User: A phenylalanine on a strand of the target, an RNA-binding S4 domain-containing protein from the FCB group, lies against both CDR-H1 and CDR-H3 of an antibody Fv.

The target sequence is MMRLDLYLKRCCLTKQRSEAKRACDNGIVEVDGQTAKAGRPVKVGQRLSISFLDQYLEVEITGLPMRNVSKTDARTYYEILRDDEREATDF

The starting Fv is VH: EVQLVESGGGVVQPGGSLRLSCVASGFTFNLLKTNWVRQAPGKGLEWVAFVRDLTDKKYYAESVRGRFTISRDDSKNTVFLQMDSLRPEDTAIYYCAKDTPSFDSGLIISYPGHWGQGTLVTVSS VL: QSALTQPASVSGSPGQSITISCTGTTSDVGKAKYVSWYQQHPGKAPKAIIFDVSKRPSGISNRFSGSKFGNTASLTISGLQAEDEADYYCAALGKRSRYLFGGGTKVTVL

Predicted starting complex, target first:
Amino acid sequence: MMRLDLYLKRCCLTKQRSEAKRACDNGIVEVDGQTAKAGRPVKVGQRLSISFLDQYLEVEITGLPMRNVSKTDARTYYEILRDDEREATDF
Amino acid sequence: EVQLVESGGGVVQPGGSLRLSCVASGFTFNLLKTNWVRQAPGKGLEWVAFVRDLTDKKYYAESVRGRFTISRDDSKNTVFLQMDSLRPEDTAIYYCAKDTPSFDSGLIISYPGHWGQGTLVTVSS
Amino acid sequence: QSALTQPASVSGSPGQSITISCTGTTSDVGKAKYVSWYQQHPGKAPKAIIFDVSKRPSGISNRFSGSKFGNTASLTISGLQAEDEADYYCAALGKRSRYLFGGGTKVTVL
Repeated sequence: MMRLDLYLKRCCLTKQRSEAKRACDNGIVEVDGQTAKAGRPVKVGQRLSISFLDQYLEVEITGLPMRNVSKTDARTYYEILRDDEREATDF
Repeated sequence: EVQLVESGGGVVQPGGSLRLSCVASGFTFNLLKTNWVRQAPGKGLEWVAFVRDLTDKKYYAESVRGRFTISRDDSKNTVFLQMDSLRPEDTAIYYCAKDTPSFDSGLIISYPGHWGQGTLVTVSS
Repeated sequence: QSALTQPASVSGSPGQSITISCTGTTSDVGKAKYVSWYQQHPGKAPKAIIFDVSKRPSGISNRFSGSKFGNTASLTISGLQAEDEADYYCAALGKRSRYLFGGGTKVTVL
């Protein structure tokens, strides 16, 4: 198992671990449909979702990188399940 | 710090093509967008296109749809704008801009926070 | 076709406050909550000075402030200085992920 913030950083979803922590602290990241903090352990088969003003992104964890990897190699550790467009709305 | 350098501008006749490049250095938040924004001489800013950094989805202004293609090469930290069927009204300085994140109400909100210095494209006969 | 409408020019004397408006229609901009502002000096690239209506990026003077009421955002420059003479643009994300810029406002310091 791996901390959510470390997973986000190693999979190049964020550049820095501090950015991953800030995103989690602001309620940006959900694990299996529930808002998760940076220290949340994650494992293969779980789904991460991230909401943007004009997009909904959902990925499945397919592996846990045990070291830093390139952005290209990082793509082997998750699968994009949804990348839906949303209309920008008043939130 | 993030730095963006555009290149590939020049003079071309109507109907011609050019390919612009935007090379990024420094680190960026990988869940965002890279934009092309242009400015015709004496005119305002016009958004042209962006590509989503992760999913590679591409979005275009109506004025360039079907003629321009945005693309990425992550191994070179480069975003391209292929401009085909160029018209005199495409004459502009073309800026590359990367979004900066902010967060509100469980959403990522972003804005073009990092800009290159631009490259000039002139379409004239 | 709908755009963000700004005045073509605004002027003020050193030390004064000026305000630039940015008004959108409800069709393309909708109820866009998040407006950003950009400063551009002649021959230079634009620089973000306000995001999320009223927030300042690191390094931007607190003489720049932003607000929004209804479909109109405002940029206020207090304590006007010669270096504030530039073009200013508002921007917002519109429908179908199309980014929209205002037409620009030239600020002149008298």

How should I read its variants?

Advisor: All structures and binding effects here are model predictions, not experimental findings. H: and L: mark the antibody's heavy and light chains, numbered sequentially. Unprefixed residues, like that phenylalanine, Phe52, belong to the target. Each variant is compared with the parent sequence, the best design so far.

User: H:Arg52 in CDR-H2 forms a salt bridge with Asp54 and a hydrogen bond with Gln55. Would you keep H:R52P or drop it?

Advisor: Drop it; predicted binding suffers. Proline makes no lasting target contact, and the salt bridge between H:Lys33 and Asp54 also disappears. Proline's rigid backbone may additionally disturb the loop.

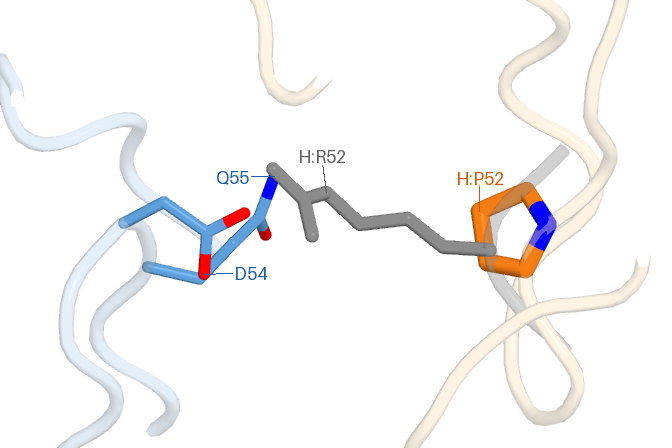
H:R52P near Asp54 and Gln55, with the old side chain gray, the new one orange and target residues blue. The close-ups each come from a single predicted structure, whose polar contacts are dashed; some don't hold up in repeat predictions, and the text doesn't count them.

User: H:Asn30 in CDR-H1 hydrogen-bonds to the Cys12 backbone and touches Leu13 and Lys15. Is H:N30Y a stronger binder?

Advisor: No, it is predicted to bind about as well. Tyrosine spreads across Cys12 through Lys15 and reaches Lys71, with a backbone hydrogen bond to Leu13. These gains may only offset the lost bond to Cys12.

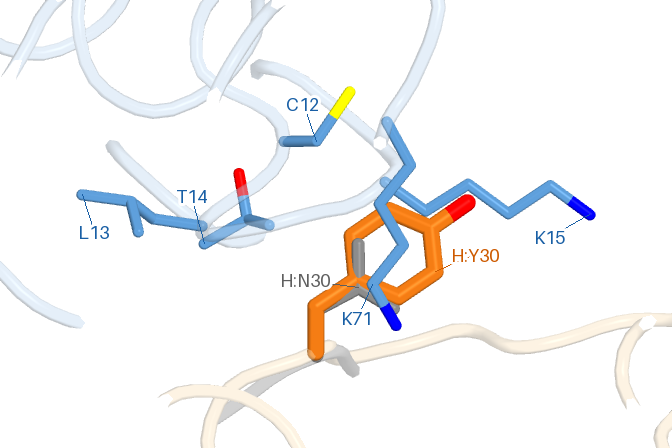
H:N30Y beside Cys12, Leu13, Thr14, Lys15 and Lys71.

User: H:R52S replaces the arginine that holds Asp54 and Gln55. Is it beneficial, detrimental or neutral?

Advisor: Neutral, by prediction. Serine loses those contacts and the H:Lys33 salt bridge, just as proline does. That suggests these polar contacts are dispensable, and that proline's penalty comes from its backbone constraints.

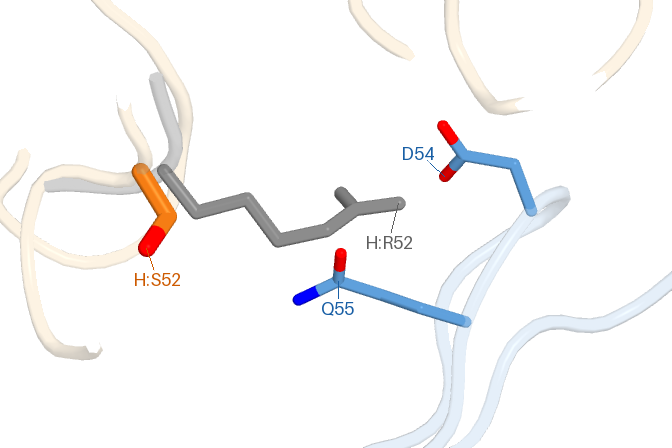
H:R52S near Asp54 and Gln55.

User: H:Phe50 in CDR-H2 only grazes Asp54. Keep H:F50L or drop it?

Advisor: Either way; modelled binding doesn't shift, so the parent stays, as it does for any tie. Leucine has no steady contact. Elsewhere, L:Lys31 gains a backbone hydrogen bond with Asp90, while H:Lys57 loses its salt bridge to Asp83. The ring seems to contribute little.

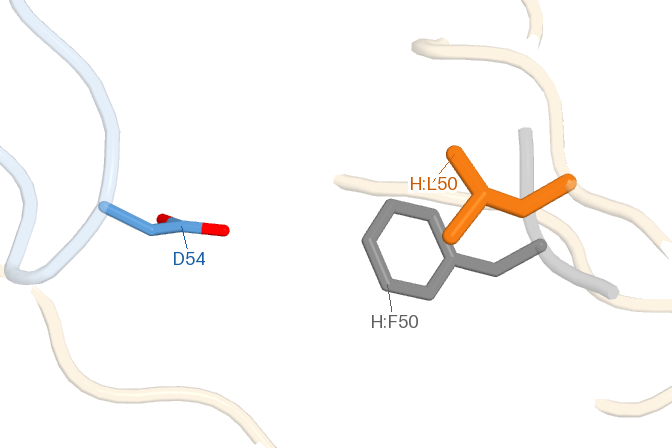
H:F50L near Asp54.

User: H:Phe27 in CDR-H1 rests against Lys15. Does H:F27Y bind more strongly?

Advisor: No, expected binding is about the same. Tyrosine also rests against Lys15, and its added hydroxyl apparently finds nothing useful to do.

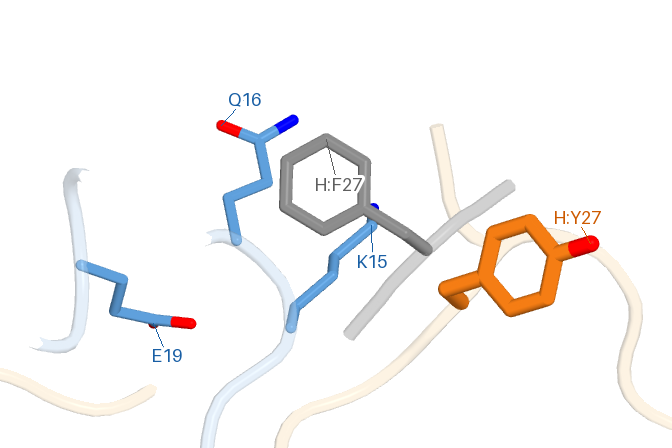
H:F27Y with Lys15, Gln16 and Glu19.

User: H:Phe29, in the same loop, contacts Thr14 and Glu19. Which label fits H:F29Y: beneficial, detrimental or neutral?

Advisor: Beneficial in the predictions, and it becomes the parent sequence. Tyrosine lies against Cys12, Thr14 and Lys15. H:Asn30 now bonds to Cys12 backbone to backbone, and both it and framework H:Asn77 gain hydrogen bonds to Lys71. H:Leu54 leaves Leu13, and H:Lys57 loses its salt bridge to Asp83. The benefit probably comes from a reseated loop, since the hydroxyl has no evident partner.

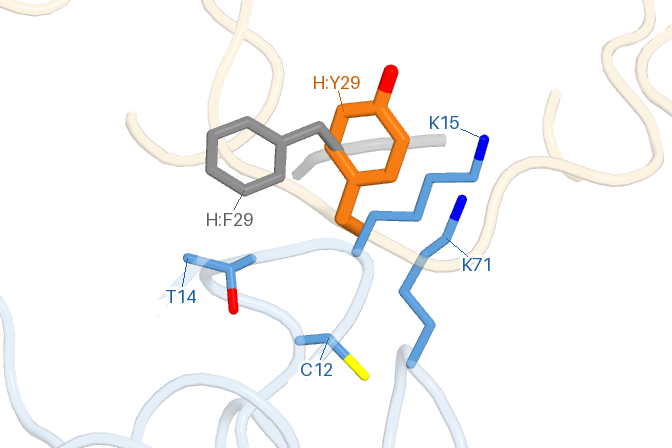
H:F29Y with Cys12, Thr14, Lys15 and Lys71, the old binder laid onto the new pose.

User: L:Lys95 in CDR-L3 brushes Glu87. Would you keep L:K95R?

Advisor: Either way; computed binding holds level. Arginine keeps the positive charge and the same faint contact, probably too peripheral to matter.

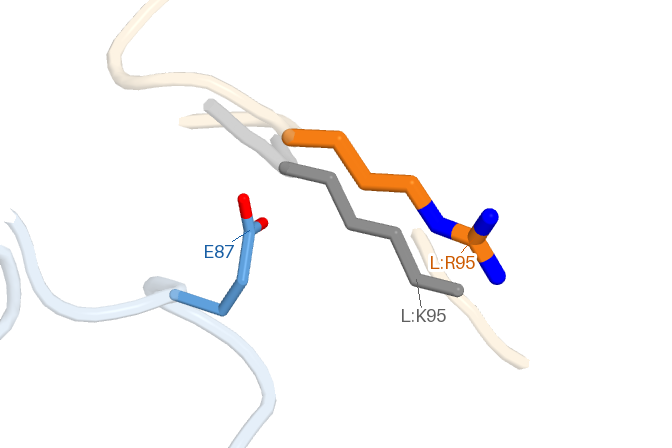
L:K95R near Glu87.

User: L:Leu93, also in CDR-L3, sits against Asp54. Is L:L93W a stronger binder?

Advisor: No, its predicted binding is similar. Tryptophan merely skims Leu53, Ala88 and Thr89. L:Ser97 loses its hydrogen bond to Asp54, while H:Arg52 gains one to that residue's backbone. The larger ring seems to reshuffle contacts without finding a pocket.

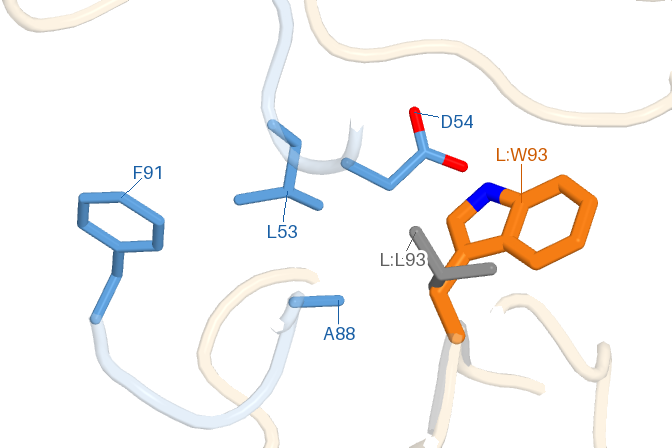
L:L93W among Leu53, Asp54, Ala88 and Phe91.

User: L:Val29 in CDR-L1 has no lasting target contact. Is L:V29K beneficial, detrimental or neutral?

Advisor: Neutral, as modelled. Lysine doesn't engage the target either, which probably explains the tie. Elsewhere, H:Lys57 regains its salt bridge to Asp83 and L:Arg96 loses a backbone hydrogen bond to Glu87.

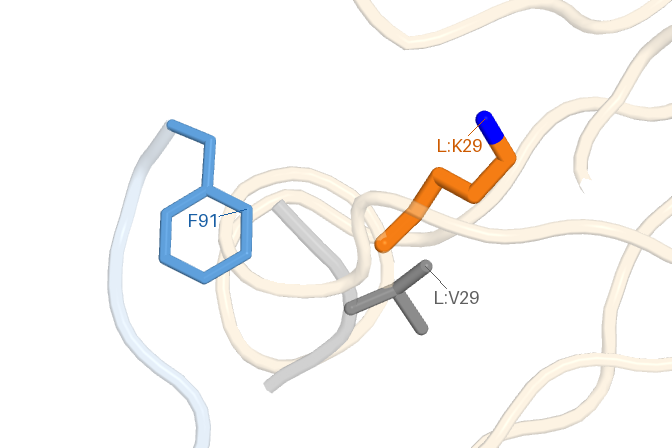
L:V29K with Phe91.

User: H:Leu54 in CDR-H2 nestles against Arg75 and Tyr78, its backbone hydrogen-bonded to Arg75. Keep H:L54Y or drop it?

Advisor: Drop it; predicted binding suffers badly. Tyrosine touches more residues, adding Cys12, Leu13 and Lys71, but the bond to Arg75 goes, and H:Asn30 loses its hydrogen bonds to Cys12 and Lys71. The bulky ring likely intrudes where CDR-H1 docks.

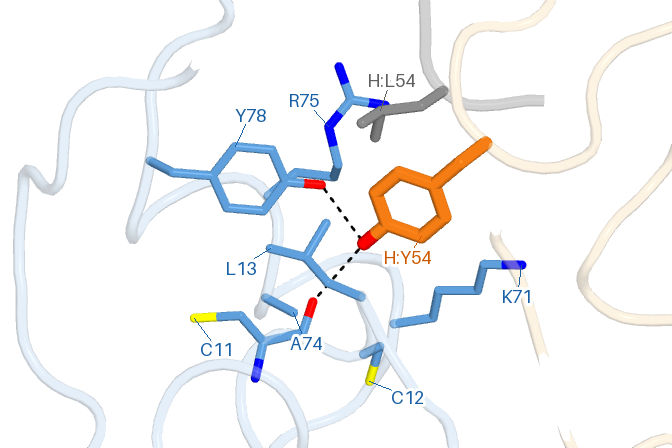
H:L54Y among Cys12, Leu13, Lys71, Arg75 and Tyr78.

User: L:V29M changes the light-chain valine that has no steady partner on the target. Is it a stronger binder?

Advisor: No, it is expected to bind about as well. Methionine, like lysine, makes no lasting contact, so this position appears to lie outside the interface.

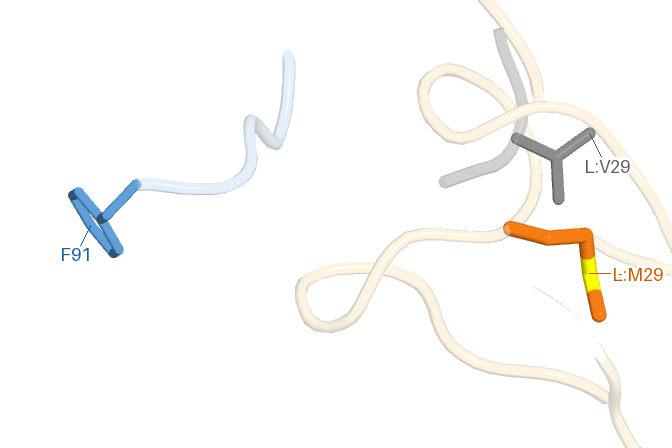
L:V29M with Phe91.

User: H:Asn30 currently has a backbone bond with Cys12, and both touches Lys71 and hydrogen-bonds to its backbone. Choose a label for H:N30I: beneficial, detrimental or neutral.

Advisor: Beneficial, by prediction, so this is the new parent sequence. Isoleucine keeps the Cys12 bond and leans on Lys71, whose hydrogen bonds to position 30 and H:Asn77 give way to one from the H:Phe27 backbone. H:Tyr29 gains Leu13, and H:Phe103 in CDR-H3 gains Thr14 as that loop loses some contact with Asn26. A compact, branched hydrophobe may suit the aliphatic stem of Lys71. The tyrosine tie at this position comes from a different parent, so the comparison is indirect.

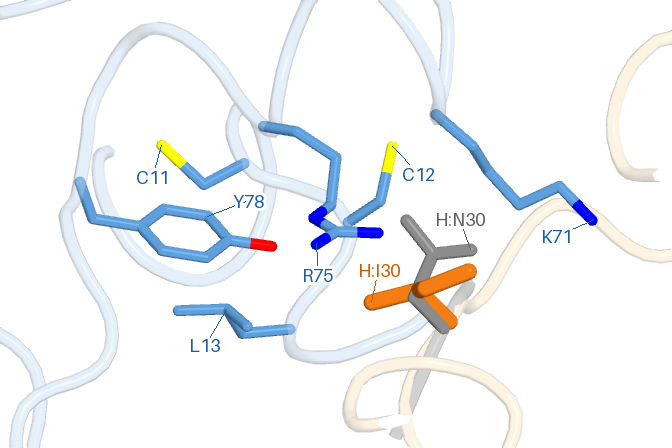
H:N30I among Cys12, Leu13, Lys71, Arg75 and Tyr78.

User: H:Leu107 in CDR-H3 lies along Ser51, Phe52 and Leu53. Would you keep H:L107D or drop it?

Advisor: Either way; predicted binding doesn't move. Aspartate still touches Phe52 and Leu53, and adds a hydrogen bond to Ser51 and a salt bridge to Arg86. Those plausibly repay the cost of placing a charge beside hydrophobic residues.

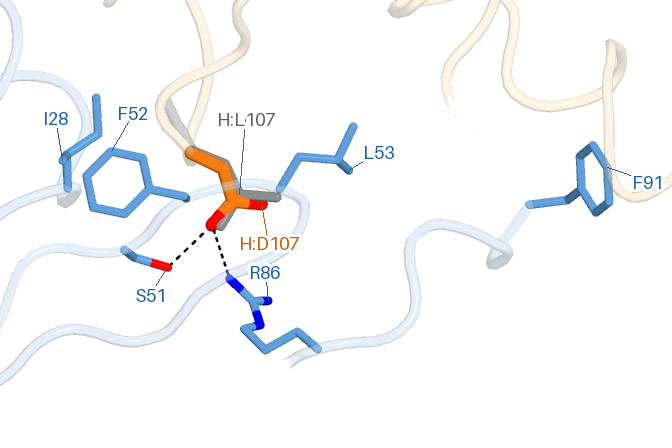
H:L107D near Ser51, Phe52, Leu53 and Arg86.

User: H:Lys33 in CDR-H1 forms a salt bridge with Asp54. Is H:K33R a stronger binder?

Advisor: No, modelled binding is much the same. Arginine keeps the bridge, while H:Arg52 loses its own. H:Tyr29 trades Leu13 for Cys12, and H:Ile30 slips off Lys71. Either positive side chain seems adequate here.

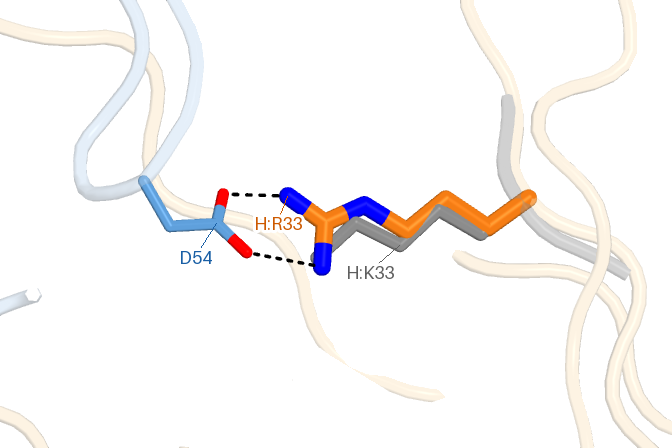
H:K33R beside Asp54.

User: H:Ile109 in CDR-H3 touches Leu53. Is H:I109L beneficial, detrimental or neutral?

Advisor: Neutral, as computed. Leucine makes the same contact, suggesting that the exact branching matters little here.

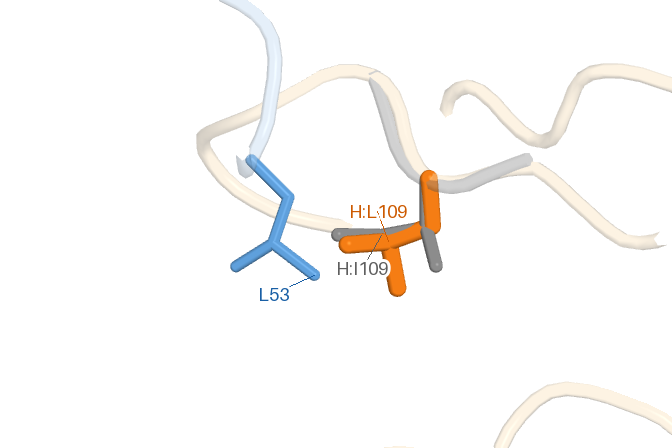
H:I109L beside Leu53.

User: H:Leu31 in CDR-H1 sits against Leu13 and Phe52. Keep H:L31N or drop it?

Advisor: Drop it; expected binding falls sharply. Asparagine leaves both hydrophobic partners and hydrogen-bonds to Gln55. H:Ile30 loses Cys12 and Lys71, and H:Phe27 loses its bond to Lys71. New contacts, including H:Leu32 on Phe52 and a salt bridge from H:Asp74 to Lys71, don't compensate. The leucine likely anchors the whole loop in a patch that a polar amide suits poorly.

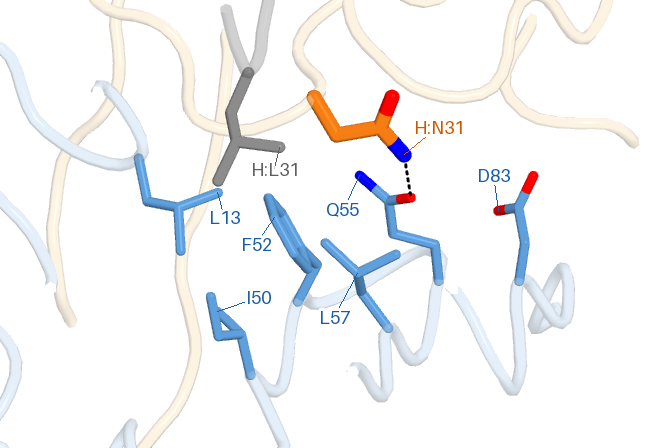
H:L31N among Leu13, Ile50, Phe52, Gln55 and Leu57.

User: H:Phe27 now hydrogen-bonds to Lys71 through its backbone. Does H:F27V bind more strongly?

Advisor: No, about equally in the predictions. Valine only brushes Lys71, but H:Asn77 regains its hydrogen bond there. With tyrosine also tolerated, this side chain seems to matter little.

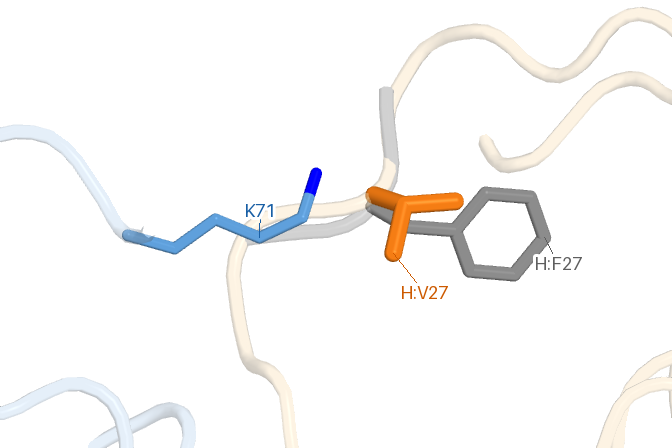
H:F27V near Lys71.

User: Which design is best overall?

Advisor: The one carrying H:F29Y and H:N30I. Its predicted binding is far better than that of the starting Fv, and its interface is modelled with confidence.

Its sequence is VH: EVQLVESGGGVVQPGGSLRLSCVASGFTYILLKTNWVRQAPGKGLEWVAFVRDLTDKKYYAESVRGRFTISRDDSKNTVFLQMDSLRPEDTAIYYCAKDTPSFDSGLIISYPGHWGQGTLVTVSS VL: QSALTQPASVSGSPGQSITISCTGTTSDVGKAKYVSWYQQHPGKAPKAIIFDVSKRPSGISNRFSGSKFGNTASLTISGLQAEDEADYYCAALGKRSRYLFGGGTKVTVL

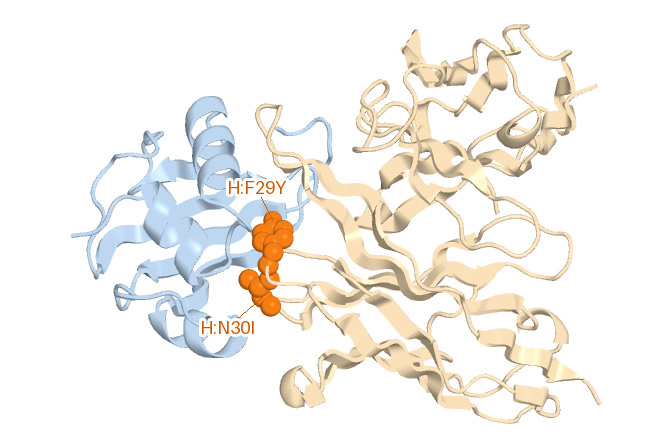
The final complex, with the target pale blue, the binder pale orange and side chains that differ from the start as orange spheres.

User: What does this target want from a binder?

Advisor: The predictions favor a well-seated CDR-H1: tyrosine at H:29 along Leu13, Thr14 and Lys15, isoleucine at H:30 against Lys71 with its backbone bonded to Cys12, and leucine at H:31 on Leu13 and Phe52. Next to that loop, they favor a modest aliphatic side chain at H:54, against Arg75, Tyr78 and Ile80.

CDR-H3 supplies another broad contact. H:Phe103 lies against the helix bearing Glu19, Arg22 and Ala23, while H:Ile108 touches Ile28 and Phe52 and pairs its backbone with Ser51 and Leu53. Neither is varied, so their importance is inferred from structure alone. The same goes for H:Thr55, H:Lys57 and H:Tyr59, which hydrogen-bond to Asp83 or Glu85.

There is more freedom around Asp54, where lysine or arginine serves at H:33 and serine can replace H:Arg52. The light-chain substitutions make little predicted difference. The predictions argue against a polar residue at H:31, a bulky aromatic at H:54 and proline at H:52. Extra contacts are a poor trade if they unseat CDR-H1.